Q: The target is the ATP-dependent serine Clp protease from Bifidobacterium, possibly just one domain of it: MTKNTVMPCAADFESWTQEDEDKALEAAAEQMKVKHLIKDGSVWFLAPHGHIYKLPLALSIDDFARLSDLQSDTEQIQALKDMLTSFAGKDAVRQLAKEPVMVPMNILTDYGEIISKMQGADLGKSSASASSYAANMATE

The starting design is a 68-residue minibinder: NSEPFIILILIQILYAQFQFIMARAEREGVSDEERRRRRRLFRRVRRAFRRLYNRTRRQYLRELARQR

Predicted complex (target, then binder):
């Protein structure tokens, strides 16, 4: 598909093969890939249009321990939201919401692989990705 | 409005980091009392993540229903 809107004709639909579809899907997916680097205890993701998103890698027990001191579930939830905002930034949620949906999904996938590599280097085993953690939360 | 969806992604990212920290903490040679204290902490934090996730998921689903 070119950048200009050229409407396909009926013959184009009739000649469309599985190979054509696989190639088109791969090309579309490539255009939504993110790049990343690791710096100063964070993973920095670069989206295809140039926006950068920062996520943590160097949290500790102490970063979460304060949550147990809070008196209510409402306060604990707000503290978690504050942690999200401090890493991703005040406007990051709004900006990510403007990206193609595969961009935040690719960030989650890559982050999960990075965490698994950290766990493997530390524990000597492979472990579940961040996306499988999402599935576990949803089922409970 | 995709913002609740993005917040769900960020919650999952933080939860993955929390799980990694839990795994490392369980390997430390600590007293039985300290181990029990850490498990209580981790259960409280996990509960907060689940509640935040569920509230955000409900918000996302309500937003999808509005778009019908």
């Amino acid at each position: 598909m070119t950048k200009n809107t050229v409407m396909p004709c009926a013959a184009d639909f009739e000649s469309w093969t599985q190979e054509d579809e696989d190639k088109a899907l791969e090309a579309a997916a490539e255009q939504m890939k993110v790049k990343h680097l690791i710096k100063d205890g964070s993973v920095w993701f670069l989206a295809p249009h140039g926006h950068i998103y920062k996520l943590p890698l160097a949290l500790s027990i102490d970063d979460f321990a304060r949550l147990s001191d809070l008196q209510s579930d409402t306060e604990q939830i707000q503290a978690l939201k504050d942690m999200l905002t401090s890493f991703a930034g005040k406007d990051a949620v709004r900006q990510l919401a403007k990206e193609p949906v595969m961009v935040p999904m690719n960030i989650l996938t890559d982050y999960g692989e990075i965490i698994s590599k950290m766990q493997g280097a530390d524990l000597g085993k492979s472990s579940a990705s961040a996306s499988s953690y999402a599935a576990n939360m949803a089922t409970e | 409005n995709s913002e609740p969806f993005i917040i769900l992604i960020l919650i999952q990212i933080l939860y993955a980091q929390f799980q990694f920290i839990m795994a490392r903490a369980e390997r430390e040679g600590v007293s039985d009392e300290e181990r029990r204290r850490r498990r209580r902490l981790f259960r409280r934090v996990r509960r907060a993540f689940r509640r935040l996730y569920n509230r955000t998921r409900r918000q996302y689903l309500r937003e999808l229903a509005r778009q019908r």

A: Every structure here is modelled, and every verdict on binding is a prediction rather than a measurement.

Q: Binder Ile7, in the first helix, rests against target Val93. Is I7T bad news for binding?

A: No, the prediction is good news, and this design becomes the current lead. Thr7 only grazes Val93, but binder Asn1 gains hydrogen bonds to the backbone of target Ala97 and Glu99. The smaller side chain may let the binder's tip settle closer.

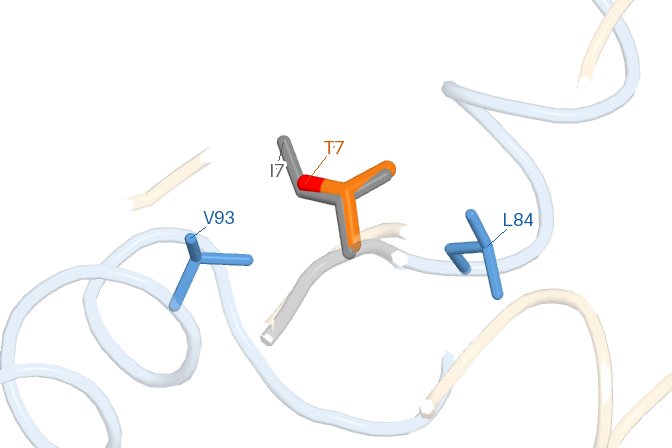
I7T near target Leu84 and Val93, with the old side chain gray, the new one orange and target residues blue. Only one of the repeated predictions is pictured each time, with dashes for its possible hydrogen bonds; the text follows the consensus of the predictions, so the two can differ.

Q: Binder Ile6 touches target Val93, Leu96, Ala97 and Pro104, while binder Ile21 meets target Leu59, Ser60, Ile61 and Phe64. What does I6V+I21E do to the strength of the complex?

A: Nothing notable is predicted, so the current lead stays. Val6 loses Pro104, and Glu21 keeps only Leu59 and Ser60. New nonpolar contacts from binder Leu10 and Ile13 may offset those losses.

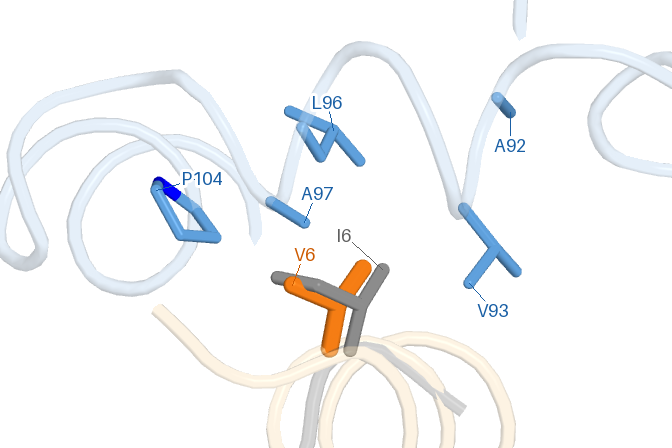
I6V beside target Val93, Leu96, Ala97 and Pro104.

Q: Binder Gln12 lies against target Leu108 and Met137, and binder Ile13 against target Leu55, Leu108 and Tyr111. Which way does Q12M+I13L shift affinity?

A: Upward; predicted affinity rises, and both swaps join the current lead. Met12 keeps Leu108, while Leu13 retains the old partners and adds target Phe87 and Ile107. Leucine's shape may suit this hydrophobic patch better, though neither swap can be credited alone.

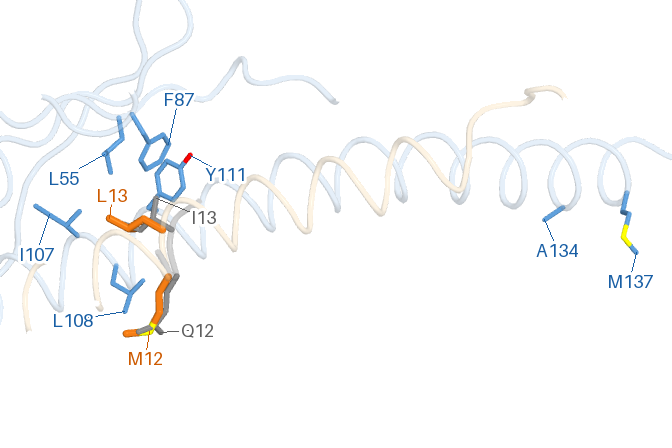
Q12M+I13L among target Leu55, Phe87, Ile107, Leu108, Tyr111 and Met137.

Q: Binder Asn1 hydrogen-bonds to target Ala97 and Glu99 and touches Val101; binder Ile11 contacts target Leu84. Would you keep N1D+I11L or drop it?

A: Drop it; modelled binding suffers. Leu11 still reaches Leu84, but Asp1 has no lasting contact. Aspartate's side chain cannot donate a hydrogen bond to a backbone carbonyl as asparagine's can, which may release the tip.

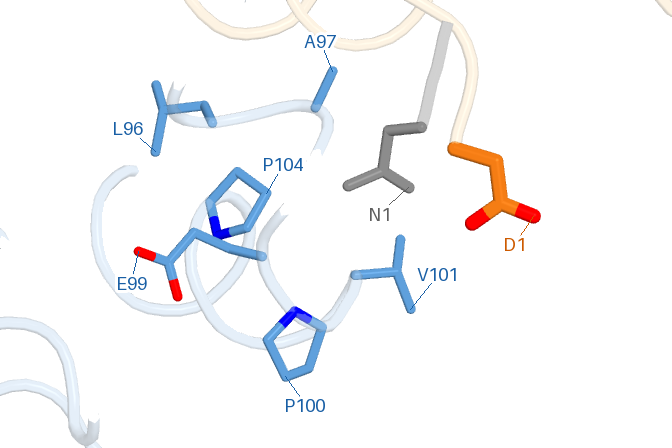
N1D near target Ala97, Glu99 and Val101.

Q: Binder Leu14 touches target Phe64, Leu84 and Phe87, and binder Ile21 covers target Leu59, Ser60, Ile61 and Phe64. Is L14F+I21A bad news?

A: Yes, predicted binding is weaker, and the current lead stands. Phe14 meets target Leu80, Met83 and Leu84, Ala21 keeps only Ser60, and contacts shift along the start of the helix. Adding bulk at one point while removing it at another may unseat the helix.

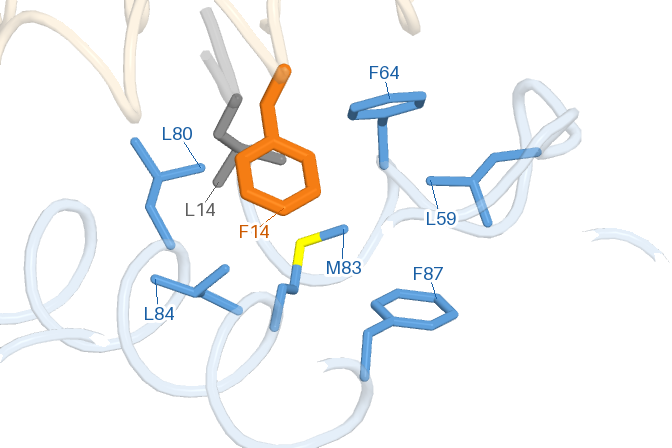
L14F among target Phe64, Leu80, Met83, Leu84 and Phe87.

Q: Binder Ala16 just brushes target Ile115. What does A16F do to the strength of the complex?

A: Nothing notable in the prediction, so it is not adopted. The ring reaches target Leu108, Tyr111, Gly112, Ile115, Ala130 and Tyr133. The contacts don't explain why so much added packing brings no gain.

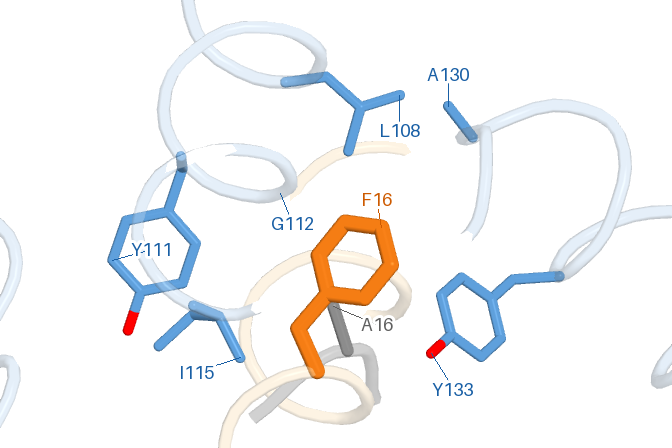
A16F among target Leu108, Tyr111, Gly112, Ile115, Ala130 and Tyr133.

Q: Binder Leu13 nestles among target Leu55, Phe87, Ile107, Leu108 and Tyr111, and binder Arg24 forms a salt bridge with target Asp122. Predict how L13F+R24K shifts affinity.

A: Downward; affinity likely drops sharply, and the design is set aside. Phe13 loses Phe87, Lys24 holds no steady contact, and binder Ile9, Ile11 and Leu14 each lose a partner. The ring may be too bulky here, and lysine may be too short to sustain the bridge.

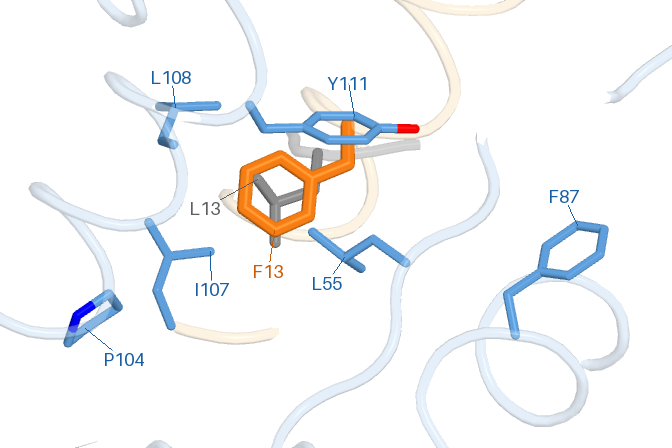
L13F among target Leu55, Phe87, Ile107, Leu108 and Tyr111.

Q: Binder Ile6 still touches target Val93, Leu96, Ala97 and Pro104. In the binder's second helix, Ala48 scarcely reaches target Leu67, Gln76 and Leu80. Would you keep I6V+A48M?

A: Keep it; predicted binding improves, making this the current lead. Met48 lies against target Leu67, Ser68 and Gln76, and Val6 gives up Pro104. Binder Glu3 gains a salt bridge to target Arg94, though it also nears the like-charged Asp91. Methionine plausibly fills space that alanine leaves empty, but no design isolates it.

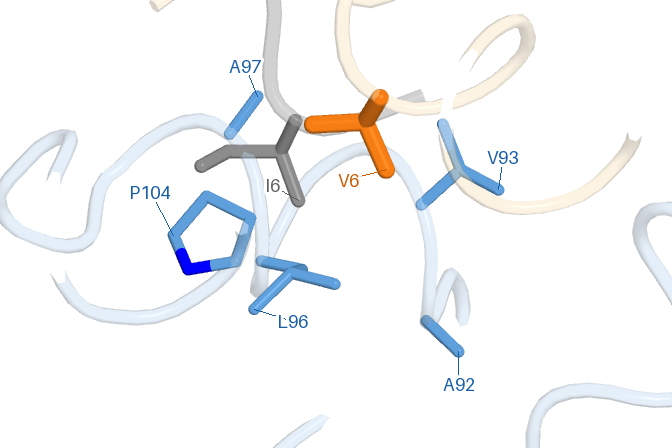
I6V next to target Val93, Leu96, Ala97 and Pro104.

Q: Binder Ala16 remains in glancing contact with target Ile115. Is A16Q bad news for binding?

A: It is predicted to be neither good nor bad, so alanine stays. Gln16 only skims target Leu108, Gly112 and Ile115. With phenylalanine also neutral, this position appears tolerant.

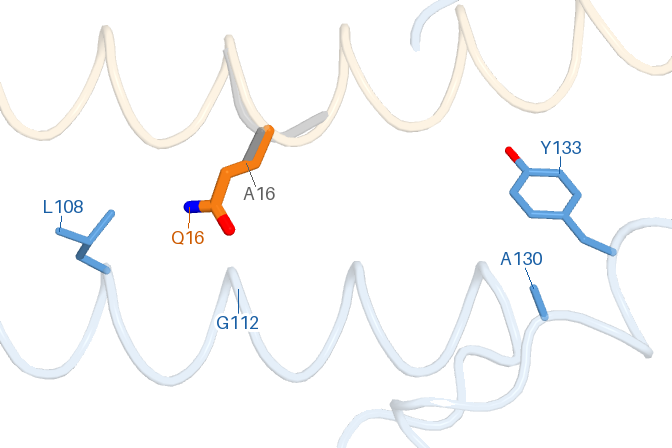
A16Q near target Leu108, Gly112, Ala130 and Tyr133.

Q: Binder Phe18 leans on target Phe64, while binder Arg50 has no regular partner. What does F18L+R50M do to the complex?

A: It weakens it greatly in the model and is discarded. Leu18 still touches Phe64, Met50 stays unengaged, and binder Glu3 loses its bridge to target Arg94. Leucine may be a poor substitute for contact between aromatic rings, though R50M could share the blame.

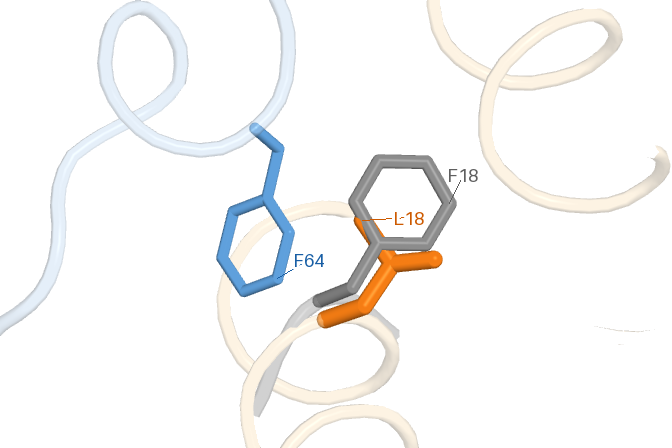
F18L beside target Phe64.

Q: Binder Leu10 sits against target Leu84, and binder Tyr15 makes no stable contact. Which way does L10Q+Y15R move affinity?

A: Downward; affinity likely drops, so neither swap is kept. Gln10 touches target Lys81 and Leu84, and Arg15 reaches target Met137. Binder Glu3 trades target Val93 and Arg94 for Lys81. Placing a polar amide against a hydrophobic surface may be the cost.

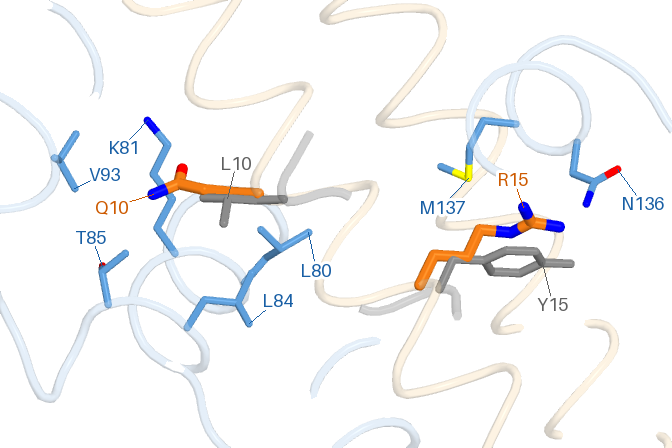
L10Q+Y15R with target Lys81, Leu84, Val93 and Met137.

Q: Binder Phe20 rests on target Met118 and Gln119, while binder Asn54 has no consistent contact. Would you keep F20Y+N54R or drop it?

A: Either way; computed binding hardly shifts, and the current lead stays. Tyr20 keeps both partners and hydrogen-bonds to target Asp122, while Arg54 remains free. The new bond may do little more than replace one with water.

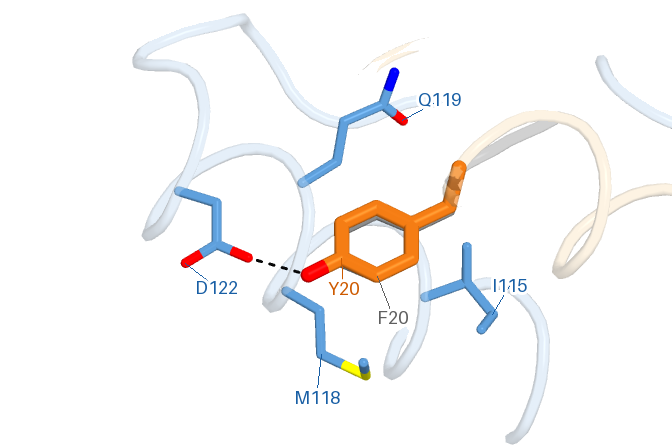
F20Y near target Ile115, Met118, Gln119 and Asp122.

Q: In the second helix, binder Leu41 touches target Ala65, and binder Asn54 is still unengaged. Is L41N+N54H bad news?

A: Yes, predicted binding is far weaker, and the design is dropped. Asn41 loses hold of the target, and His54 only grazes target Met137. Binder Asn1 and Gln17 also lose hydrogen bonds to the target's backbone. Since position 54 has little contact, losing leucine's hydrophobic support seems the likelier cause.

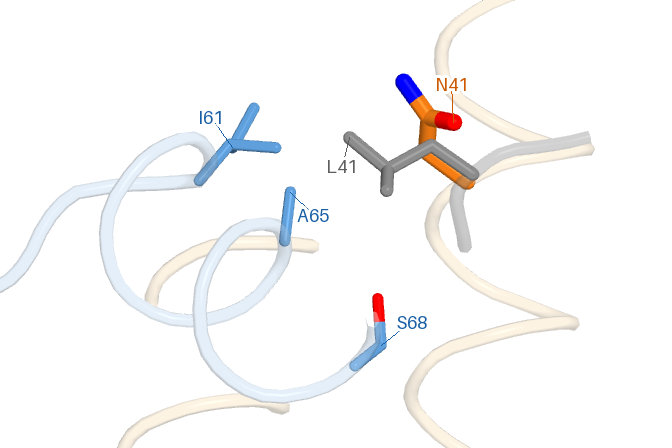
L41N near target Ile61, Ala65 and Ser68.

Q: Binder Phe18 contacts target Phe64, and binder Ala25 lightly touches target Ile61. What does F18H+A25Y do to the strength of the complex?

A: It is predicted to weaken it severely, so the current lead holds. His18 still meets Phe64, and Tyr25 settles against Ile61. Both designs replacing Phe18 fare much worse, suggesting a need for a large nonpolar ring, although each carries a second swap.

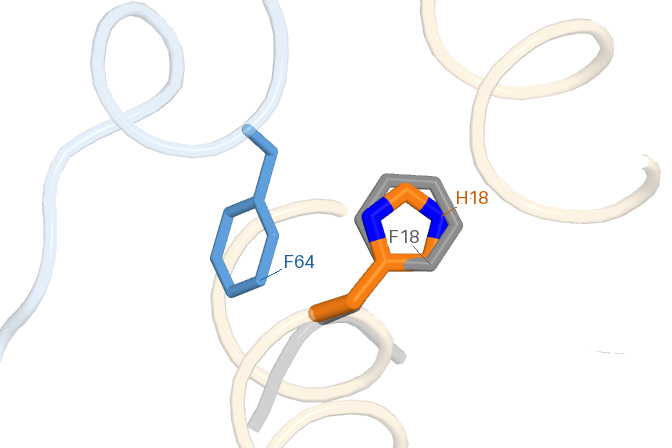
F18H beside target Phe64.

Q: Binder Asn54 has no steady partner on the target. Predict the direction for N54R alone.

A: Neither direction; affinity is likely unchanged, and asparagine stays. Arg54 finds no lasting contact either, so the position probably lies outside the working interface.

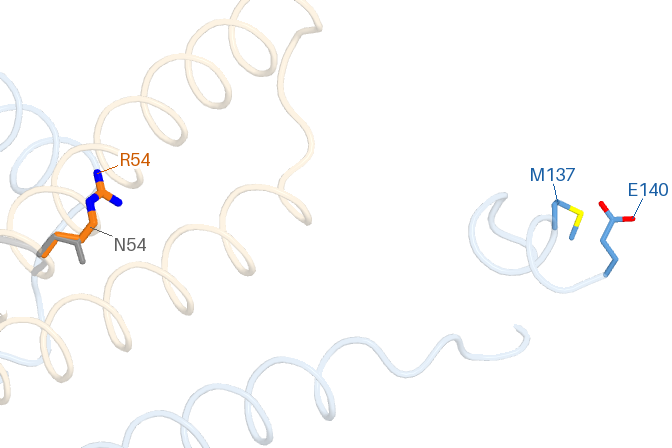
N54R with target Met137 and Glu140.

Q: Binder Arg27 skims target Leu123, and binder Arg38 skims target Ile61. Would you keep R27K+R38V?

A: Drop it; binding is expected to suffer. Lys27 sits more firmly on Leu123, Val38 loses touch with the target, and distant binder Asn1 loses its backbone hydrogen bond to target Ala97. The small local changes don't readily explain the decline.

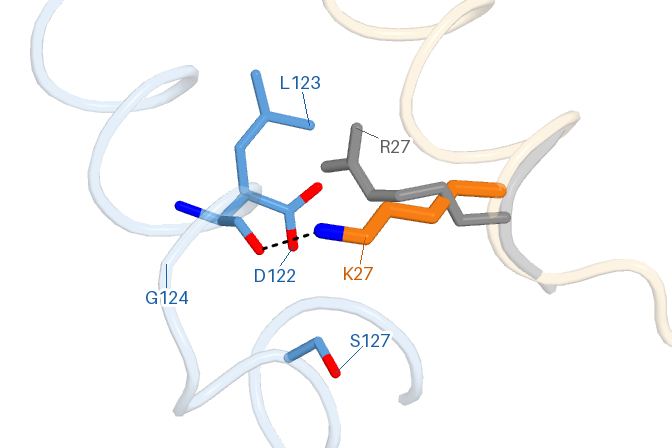
R27K near target Asp122 and Leu123, with the old binder laid onto the new pose.

Q: Binder Phe20 lies against target Met118 and Gln119. Is F20Y by itself bad news?

A: No, the prediction is neutral, and phenylalanine stays. Tyr20 keeps those contacts, adds target Leu123 and again hydrogen-bonds to target Asp122. The hydroxyl seems to be accommodated without adding much.

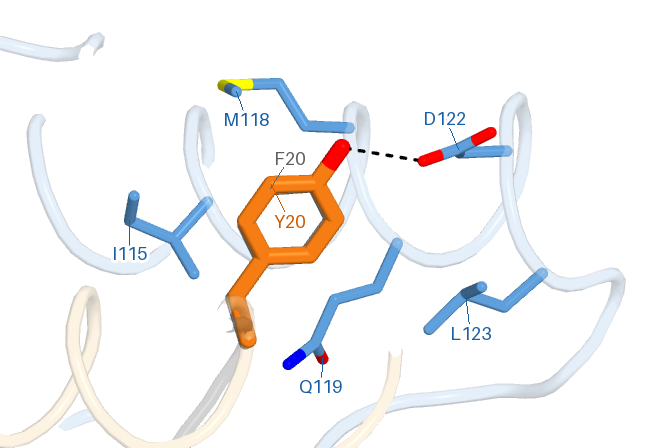
F20Y among target Met118, Gln119, Asp122 and Leu123.

Q: Binder Leu10 touches target Leu84. What does L10F do to the complex?

A: It weakens the modelled complex and is left out. Phe10 reaches target Leu55, Leu80, Met83 and Leu84, but binder Glu3 loses its salt bridge to target Arg94. The design with glutamine here also disturbs Glu3, so leucine's size and nonpolar character may both help seat the helix.

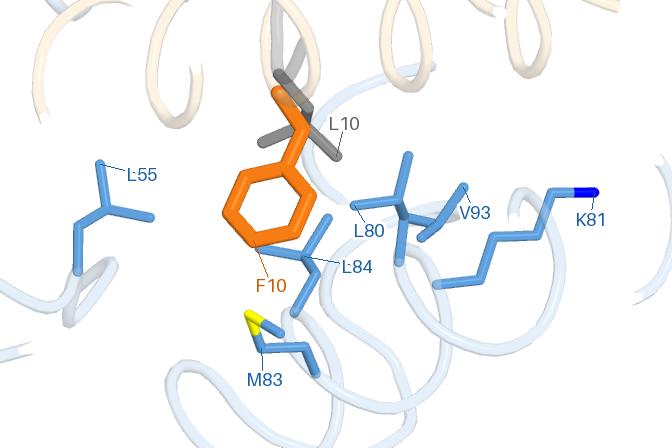
L10F among target Leu55, Leu80, Met83 and Leu84.

Q: Binder Phe20 meets target Met118 and Gln119, and binder Leu52 meets target Asp73, Gln76 and Ile77. Which way does F20M+L52A shift affinity?

A: Steeply downward, by prediction, so the current lead is retained. Met20 keeps both partners and adds target Ile115, but Ala52 hardly reaches target Ile77 and Leu80. Nearby, binder Met48 loses target Ser68, and binder Arg51 loses its hydrogen bond to target Gln76. Shortening Leu52 may loosen the second helix, though removing the ring at position 20 could also matter.

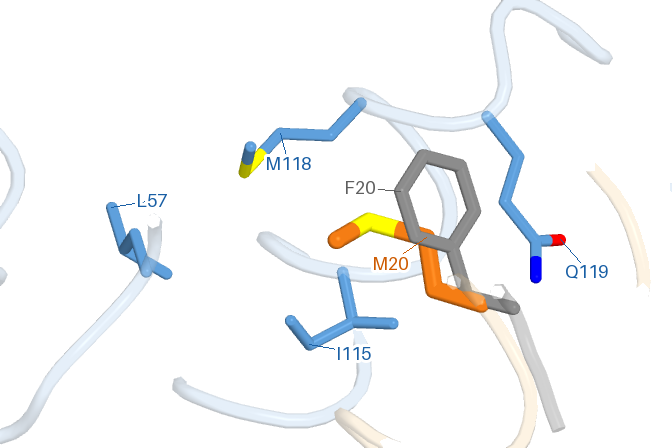
F20M near target Leu57, Ile115, Met118 and Gln119.

Q: Which design is best overall?

A: The one carrying I6V+T7's parent swap I7T together with Q12M+I13L+A48M, predicted to bind far better than the start, with a confidently modelled interface: NSEPFVTLILIMLLYAQFQFIMARAEREGVSDEERRRRRRLFRRVRRMFRRLYNRTRRQYLRELARQR

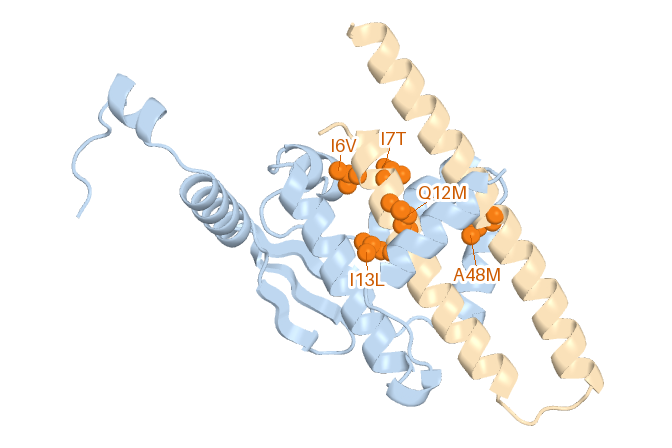
The whole final complex, with the target pale blue, the binder pale orange and side chains that differ from the start as orange spheres.

Q: What does this target want from a binder?

A: The predictions favor two helices with closely fitted nonpolar faces. On the first, they favor medium-sized aliphatic side chains: binder Leu10 against target Leu84, binder Met12 and Leu13 around target Leu108, and binder Leu14 against target Leu80 and Met83. Phenylalanine looks best at binder position 18, beside target Phe64, while position 20 accepts phenylalanine or tyrosine. On the second helix, they favor substantial hydrophobic side chains at binder Leu41, Met48 and Leu52, spanning the target from Ala65 to Ile77.

Polar contacts complete the modelled interface. Binder Asn1 and Gln17 hydrogen-bond to the target's backbone, binder Glu3 pairs with target Arg94, and binder Arg44, Arg51 and Arg55 form salt bridges with target Asp69 or Asp73. Threonine is preferred to isoleucine at binder position 7, whereas the swaps at 16 and 54 offer no predicted gain.

The predictions disfavor designs that put aromatic rings at binder positions 10, 13 or 14, make 10 or 41 polar, shrink 52, replace Phe18 or put aspartate at position 1. Most of those warnings come from paired swaps, so individual blame is uncertain. Throughout, they favor side chains that fit without disturbing the rest of the interface over ones that simply touch more of the target.